# Antibody Fv mutations against a Bacillus cereus group HTH cro/C1-type domain-containing protein

Target sequence: MEKGSSRFRRDTWMKLIALGGSEDEFEVAYARVIGTLVRYRIEKELTQSELAERSGLSVTTISNIESLHSVPSLKNYLKYVRGLDVEFGFRKRG

Starting Fv, numbered sequentially along each chain: VH: DVQLQESGPGLVKPSQSLSLTCSVTGYSSSRYTLESWIRQFPGNKLEWMGYIDYKGGTLFNPSLKSRFSITRDTSKNQFFLKLNSVTTEDTATYYCTRANVTLPDKTFWGQGTSVTVSS VL: DIQLTQTTSSLSASLGDRVTISCRASQDVYNYLNWYQQKPDGTVKLLIYYAKHLQSGVPSRFTASGSGRDYSLAISNLEQEDIATYFCQQDYSLSLTFGGGTKLEIK

A model of the two together, with the target as the first chain:
Amino acid sequence: MEKGSSRFRRDTWMKLIALGGSEDEFEVAYARVIGTLVRYRIEKELTQSELAERSGLSVTTISNIESLHSVPSLKNYLKYVRGLDVEFGFRKRG
Amino acid sequence: DVQLQESGPGLVKPSQSLSLTCSVTGYSSSRYTLESWIRQFPGNKLEWMGYIDYKGGTLFNPSLKSRFSITRDTSKNQFFLKLNSVTTEDTATYYCTRANVTLPDKTFWGQGTSVTVSS
Amino acid sequence: DIQLTQTTSSLSASLGDRVTISCRASQDVYNYLNWYQQKPDGTVKLLIYYAKHLQSGVPSRFTASGSGRDYSLAISNLEQEDIATYFCQQDYSLSLTFGGGTKLEIK
Repeated sequence: MEKGSSRFRRDTWMKLIALGGSEDEFEVAYARVIGTLVRYRIEKELTQSELAERSGLSVTTISNIESLHSVPSLKNYLKYVRGLDVEFGFRKRG
Repeated sequence: DVQLQESGPGLVKPSQSLSLTCSVTGYSSSRYTLESWIRQFPGNKLEWMGYIDYKGGTLFNPSLKSRFSITRDTSKNQFFLKLNSVTTEDTATYYCTRANVTLPDKTFWGQGTSVTVSS
Repeated sequence: DIQLTQTTSSLSASLGDRVTISCRASQDVYNYLNWYQQKPDGTVKLLIYYAKHLQSGVPSRFTASGSGRDYSLAISNLEQEDIATYFCQQDYSLSLTFGGGTKLEIK
């Protein structure tokens, strides 16, 4: 059973949306992306240290990305998603 | 690396206000951390009271009456619970917590502080 | 709100035993279910997050499983330090809710 809209309202990071109201939509979208990628890491049973090795990034960099303490450069983002075996790409709409 | 400690009075008389402080050491609050108050009644039932974010925005348990407020002082890395017009039903152990919205394993609890509401 | 039911409120077991604690949610929580240990002194520690993942520093004799509405925590080779009350907690909805707890005692 698909629960797209209900699922988004019920994830832990959706609490930021409820608290912040109509704050920066870009920051909310970014938090959603990172929250999803953290779930992928957890489901793969990878620690942050193991992902750091796979990505060629420091553990501190992984921790800062995943805690949303910092927004990585695009290059570091690509390393991060590659360490997860997640494809990054574009889909043209329309 | 993050530690939380509750403080406040252990005994409060009915109809008075209960004020509790949570002091946090370690990482400062950020836009992606949420602090909360959780209380445990005699008989073990745990009840989440509400969240506060780094800007002081709050989200309260909808099943609770609006007899309390959650506020913060970021310069001291503290947040507070104030519960007005207490009754014996507010007797509980009060915990403060911090969670990260994307890292479910980054959840921290204080030691708890016992509050008795009695004549 | 999402209700979590731990039907067993108290367990007695012997050192070295294996015990299982169950938690049933009133609706699907999509693995956003955690397990907490509360020691007799009142300290609370996260044991399991996202249904089955072990928190750092928690012994591997703790395991967890489940999906949908039904979740369980198992403790193998019980030790004296495992005397505690165990709570499930869901983080699927905006409002957090907890199970009623299962108190574990050693005979």

All structures and effects on binding were predicted computationally, not measured.

## The light-chain loops

Binding was evaluated for light D91T, which was predicted to weaken it. In CDR-L3, D91 had formed a salt bridge with target K15 and a hydrogen bond with target T12. The neutral threonine only grazed K15, and light Y32 lost its hydrogen bond to target D11. These polar contacts apparently mattered in the starting design, which remained the baseline.

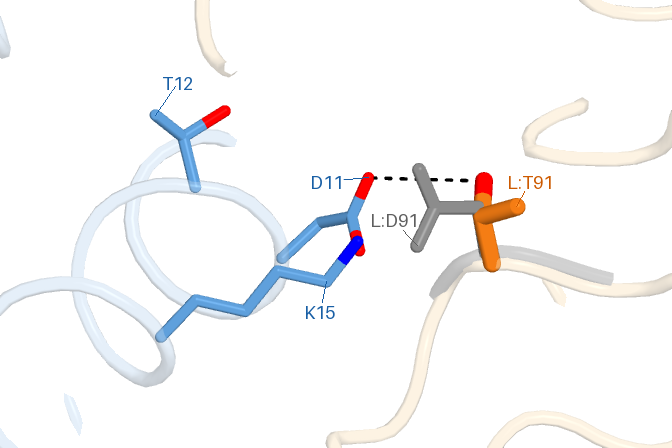
Light D91T near target D11, T12 and K15, with the old side chain gray, the new one orange and target residues blue. These views use one predicted model apiece and draw its polar contacts as dashes; the text counts only contacts that most of the models share.

The light Y30W+Y50R+Y92F variant was predicted to bind about as strongly as the baseline and was not kept. W30 reached target S6, and F92 preserved the contact with target R10. In CDR-L2, R50 gave up the tyrosine's packing against target R39, I42 and E43, along with its hydrogen bond to E43. Gains and losses may have offset each other.

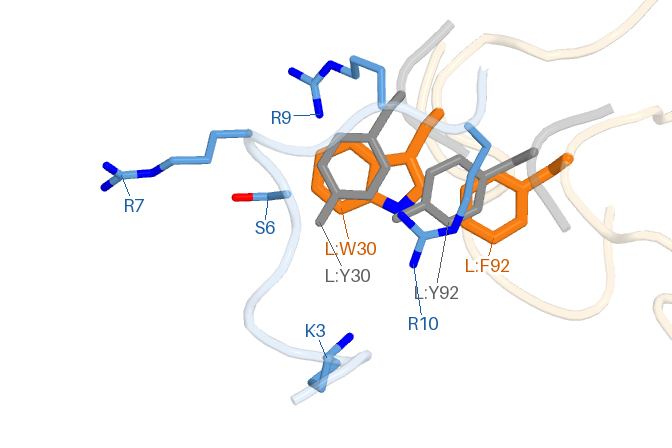
Light Y92F and Y30W near target S6, R7, R9 and R10.

## The heavy-chain loops and the light-chain periphery

Bearing heavy Y32F+V101A and light Y92K, the binder had essentially unchanged predicted strength, and the baseline stood. Heavy F32 still rested against target L68, while the smaller A101 exchanged target W13 and L16 for I17. Light K92 traded packing with target R10 for a backbone hydrogen bond to T12.

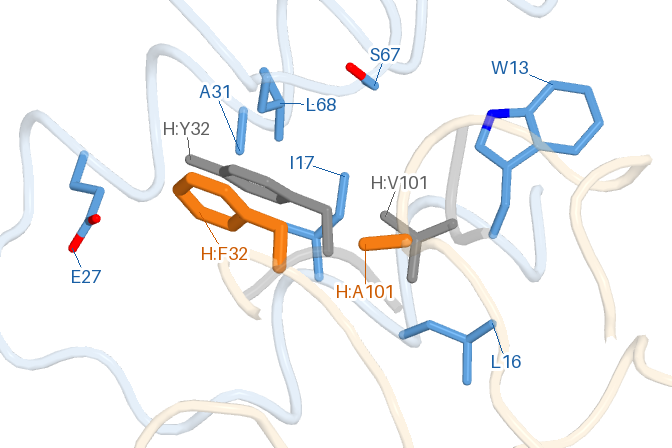
Heavy Y32F and V101A near target W13, L16, I17, E27 and L68.

Binding was evaluated for heavy D53N+K55R with light Y30R, which neither helped nor hurt in the model and were dropped. The pose shifted, and N53 in CDR-H2 hydrogen-bonded to the backbone of target I17, but heavy L34 and Y51 lost contacts with target K15. Neither arginine engaged the target steadily, nor had the residues they replaced.

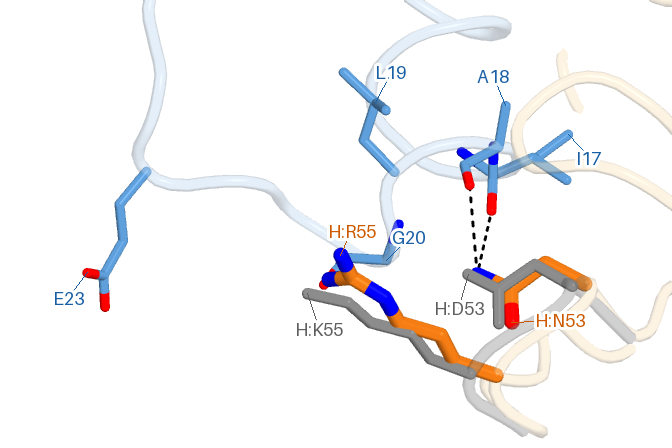
Heavy D53N and K55R near target I17, A18, L19 and G20.

The variant with heavy Y32K+T102E and light Y30L was expected to bind far less strongly and was discarded. No reliable pose emerged. In the baseline, heavy Y32 and T102 both lay against target L68, and T102 hydrogen-bonded to the backbone of target E66. Charges may have been poorly accommodated beside this leucine and acidic residue, although no mutation was isolated.

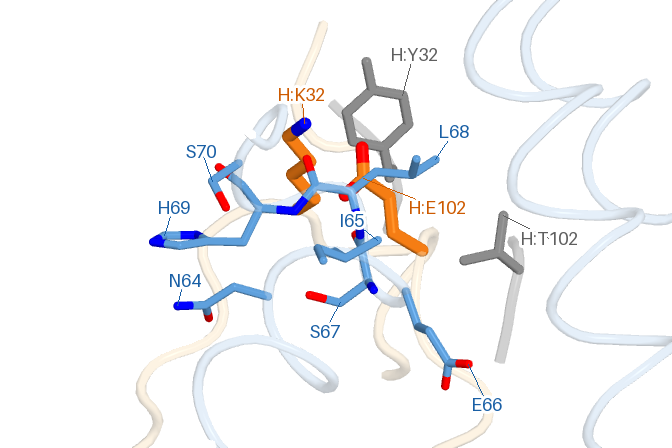
Heavy T102E and Y32K, laid onto the baseline pose, near target E66, S67 and L68.

Bearing heavy Y54H+G57Y and light K52R, the binder was predicted to hold the target about as before, so the baseline stayed. Heavy Y57 covered target L19 and G20, light R52 formed a salt bridge with target E45, and heavy position 54 remained disengaged. Light Y32 lost its contacts with target D11, possibly cancelling the gains.

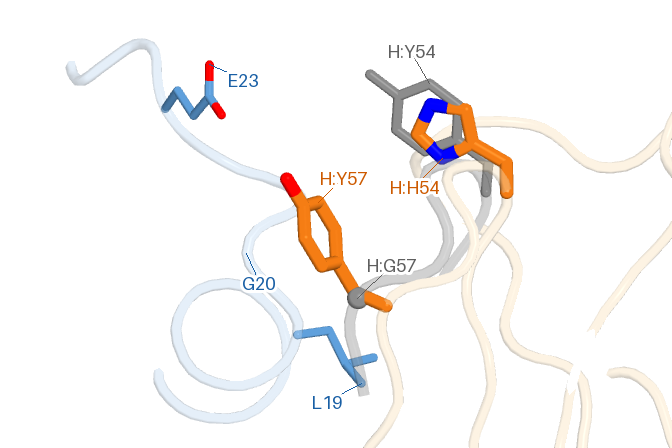
Heavy G57Y and Y54H near target L19, G20 and E23.

Binding was evaluated for heavy D53N alone, which had no clear predicted effect and was set aside. The aspartate had only brushed target L19, whereas the asparagine, whose amide can donate hydrogen bonds, lay against it and bonded to its backbone. The hydrogen bond between light Y32 and target D11 was again lost.

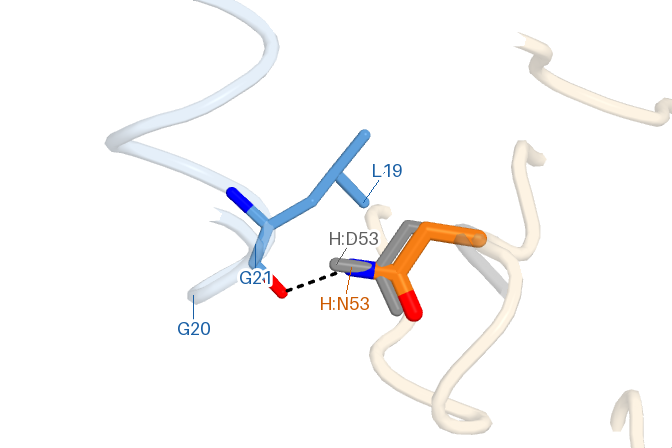
Heavy D53N near target L19, G20 and G21.

## CDR-L3, CDR-H1 and CDR-H3

The light Y92S variant was predicted to bind about as strongly as the baseline and was not adopted. Serine relinquished most of the packing with target R10, while a salt bridge appeared between light K52 and target E45. The tyrosine ring thus seemed dispensable in this pose.

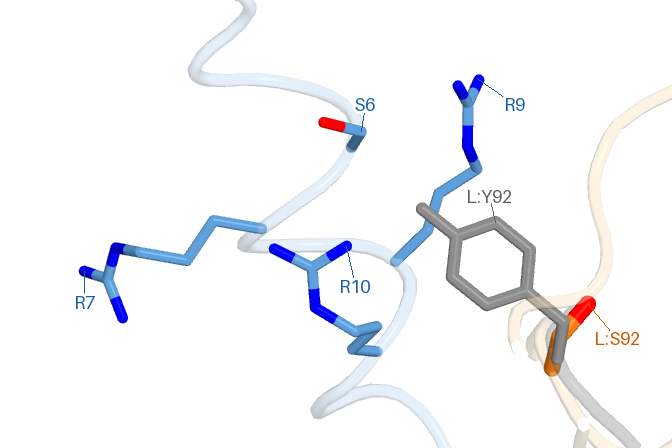
Light Y92S near target S6, R7, R9 and R10.

Bearing heavy R31M+L34I+N100G, the binder was predicted to bind less strongly and was not retained. Its pose was uncertain, so the cause could not be established. Methionine could not reproduce the salt bridge from R31 to target E27, isoleucine reshaped the side chain facing target K15 and L19, and glycine may have loosened CDR-H3.

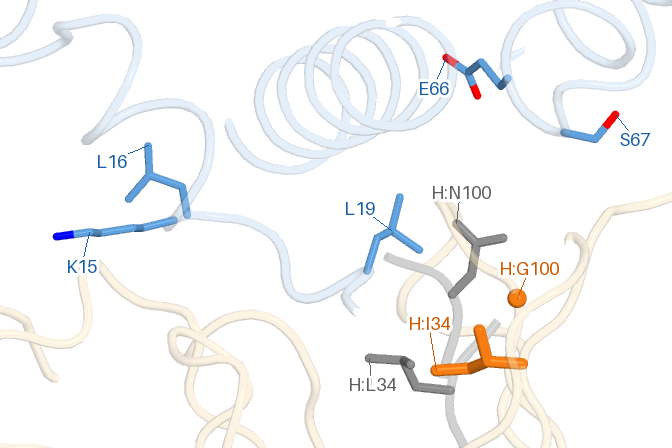
Heavy L34I and N100G near target K15, L19, E66 and S67.

Binding was evaluated for heavy N100H, which improved it in the model and became the baseline. The asparagine in CDR-H3 had only skimmed target T12, E66 and S67. Histidine settled against S67 and hydrogen-bonded to its backbone, suggesting that the larger polar ring bridged a gap. Elsewhere, light K52 paired with target E45, while light Y32 lost its hydrogen bond to D11.

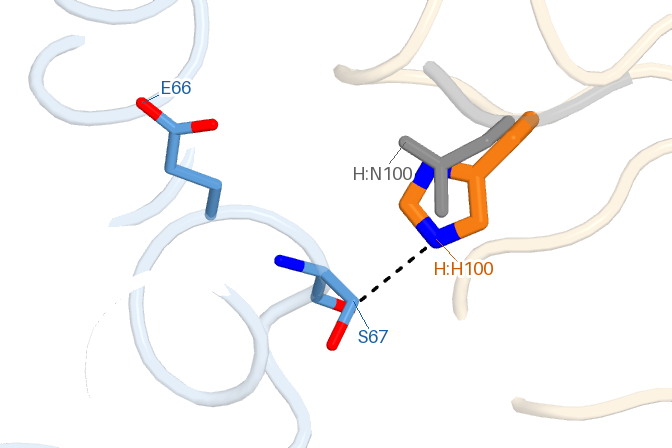
Heavy N100H near target E66 and S67.

## CDR-L3 and the surrounding loops

The variant adding heavy D53N and light D91T+L94W was predicted to bind more strongly, and all three mutations were carried forward. The pose shifted, with heavy N53 bonding to the backbone of target L19. Light T91 surrendered the salt bridge with target K15, and W94 lay against that lysine, where leucine had touched both M14 and K15.

On the starting design, D91T alone had been unfavorable and D53N neutral. The tryptophan or the altered pose may have made the salt bridge expendable, but no single mutation could be credited.

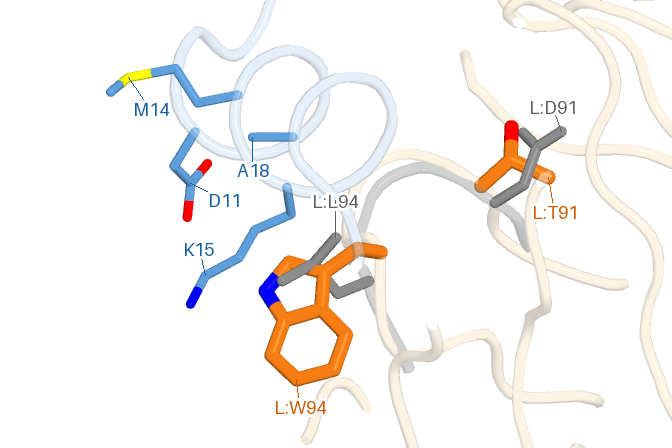
Light L94W and D91T near target D11, M14, K15 and A18.

Bearing light S95P, the binder had weaker predicted binding, and the baseline was retained. Neither residue contacted the target steadily, so the effect was presumably indirect, perhaps through proline constraining the CDR-L3 backbone. The pose moved, and heavy K55 displaced heavy R31 as the salt-bridge partner of target E27.

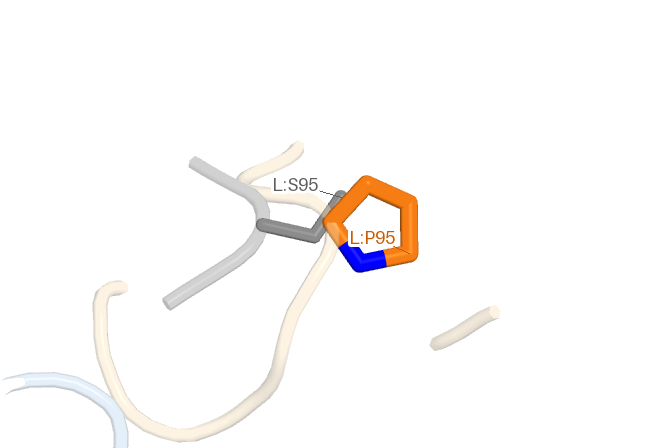
Light S95P, with no target residue close enough to be drawn.

Binding was evaluated for heavy Y32R+G57R with light N31K, which sharply reduced predicted strength and were discarded. Heavy Y32 had touched target I17 and L68 and hydrogen-bonded to E27. In a shifted pose, R32 kept L68 and formed a salt bridge with E27, which heavy R31 lost. Heavy R57 paired with target E23, and light K31 made no steady contact. The contacts did not explain so large a decline, but added salt bridges clearly did not ensure a better prediction.

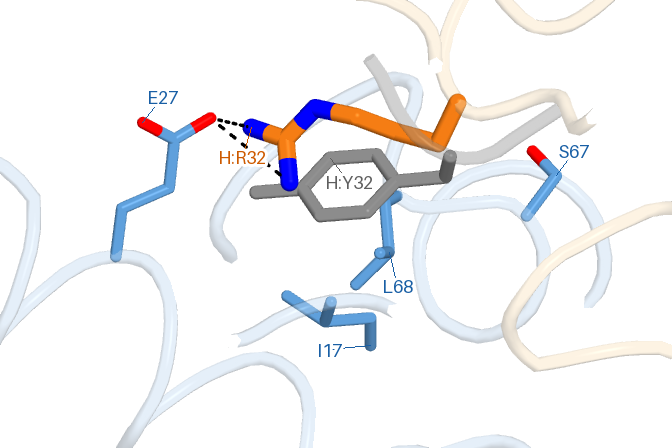
Heavy Y32R near target I17, E27, S67 and L68.

The light Y92W variant had stronger computed binding and became the baseline. As the pose shifted, packing at this position moved from target R9 to R10, and its backbone hydrogen bond moved from T12 to W13. Heavy Y51 also gained contact with target W13, and heavy V101 formed a backbone hydrogen bond with K15. Earlier designs with phenylalanine, lysine or serine here had been neutral, so the benefit may have depended on the broad indole ring, the updated baseline or both.

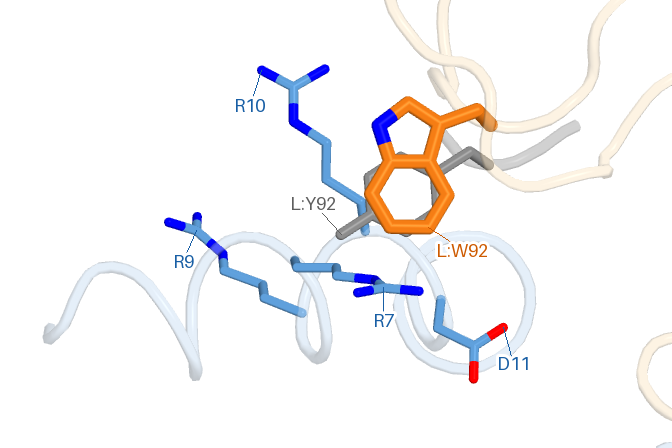
Light Y92W near target R7, R9, R10 and D11.

## CDR-H3 beside target V38

Bearing heavy L103F, the binder was predicted to bind far less strongly, and leucine was kept. Phenylalanine touched the same target residues, V38, E66 and S67. However, heavy H100 lost its hydrogen bond to the target S67 backbone, and heavy Y32 lost its contacts with target L19 and E27. The bulkier ring probably fitted poorly and unsettled its neighbors.

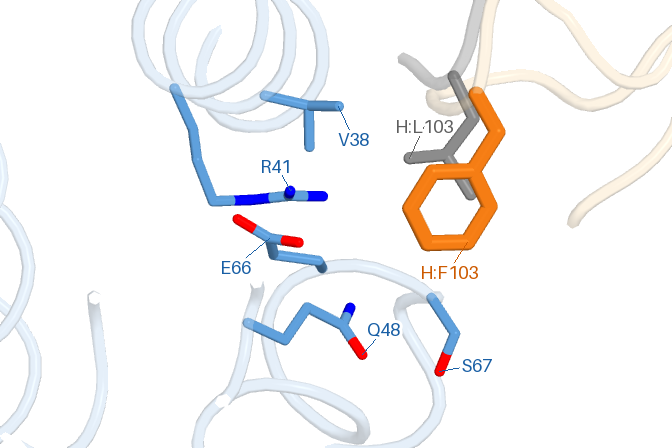
Heavy L103F near target V38, R41, Q48, E66 and S67.

## The complete interface

The best design carried heavy D53N+N100H and light D91T+Y92W+L94W. It had a confidently modelled interface and far stronger predicted binding than the start.

Final Fv: VH: DVQLQESGPGLVKPSQSLSLTCSVTGYSSSRYTLESWIRQFPGNKLEWMGYINYKGGTLFNPSLKSRFSITRDTSKNQFFLKLNSVTTEDTATYYCTRAHVTLPDKTFWGQGTSVTVSS VL: DIQLTQTTSSLSASLGDRVTISCRASQDVYNYLNWYQQKPDGTVKLLIYYAKHLQSGVPSRFTASGSGRDYSLAISNLEQEDIATYFCQQTWSWSLTFGGGTKLEIK

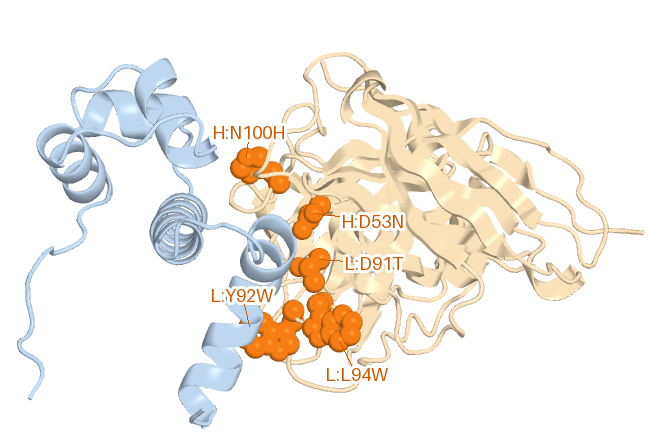
The final complex, with the target pale blue, the binder pale orange and side chains differing from the start as orange spheres.

The predictions favored a CDR-H3 fitted closely to target V38 and E66–L68. This meant a polar ring at heavy 100 bonding to the S67 backbone, a small neutral threonine at 102, and leucine rather than phenylalanine at 103. Alongside it, the best design retained heavy R31 for target E27, an aromatic at heavy 32 against target L68, and light Y49 and Y50 over target R39, I42 and E43.

Along target R10–A18, the predictions favored large nonpolar side chains and backbone hydrogen bonds. Light W92 met target R10, light W94 and heavy Y51 met W13, and heavy N53 bonded to the I17 backbone. Light D91 was expendable only alongside other mutations.

The predictions argued against extra bulk at heavy 103, proline at light 95, and combinations placing charge at heavy 32 or 102. New peripheral salt bridges brought no evident advantage.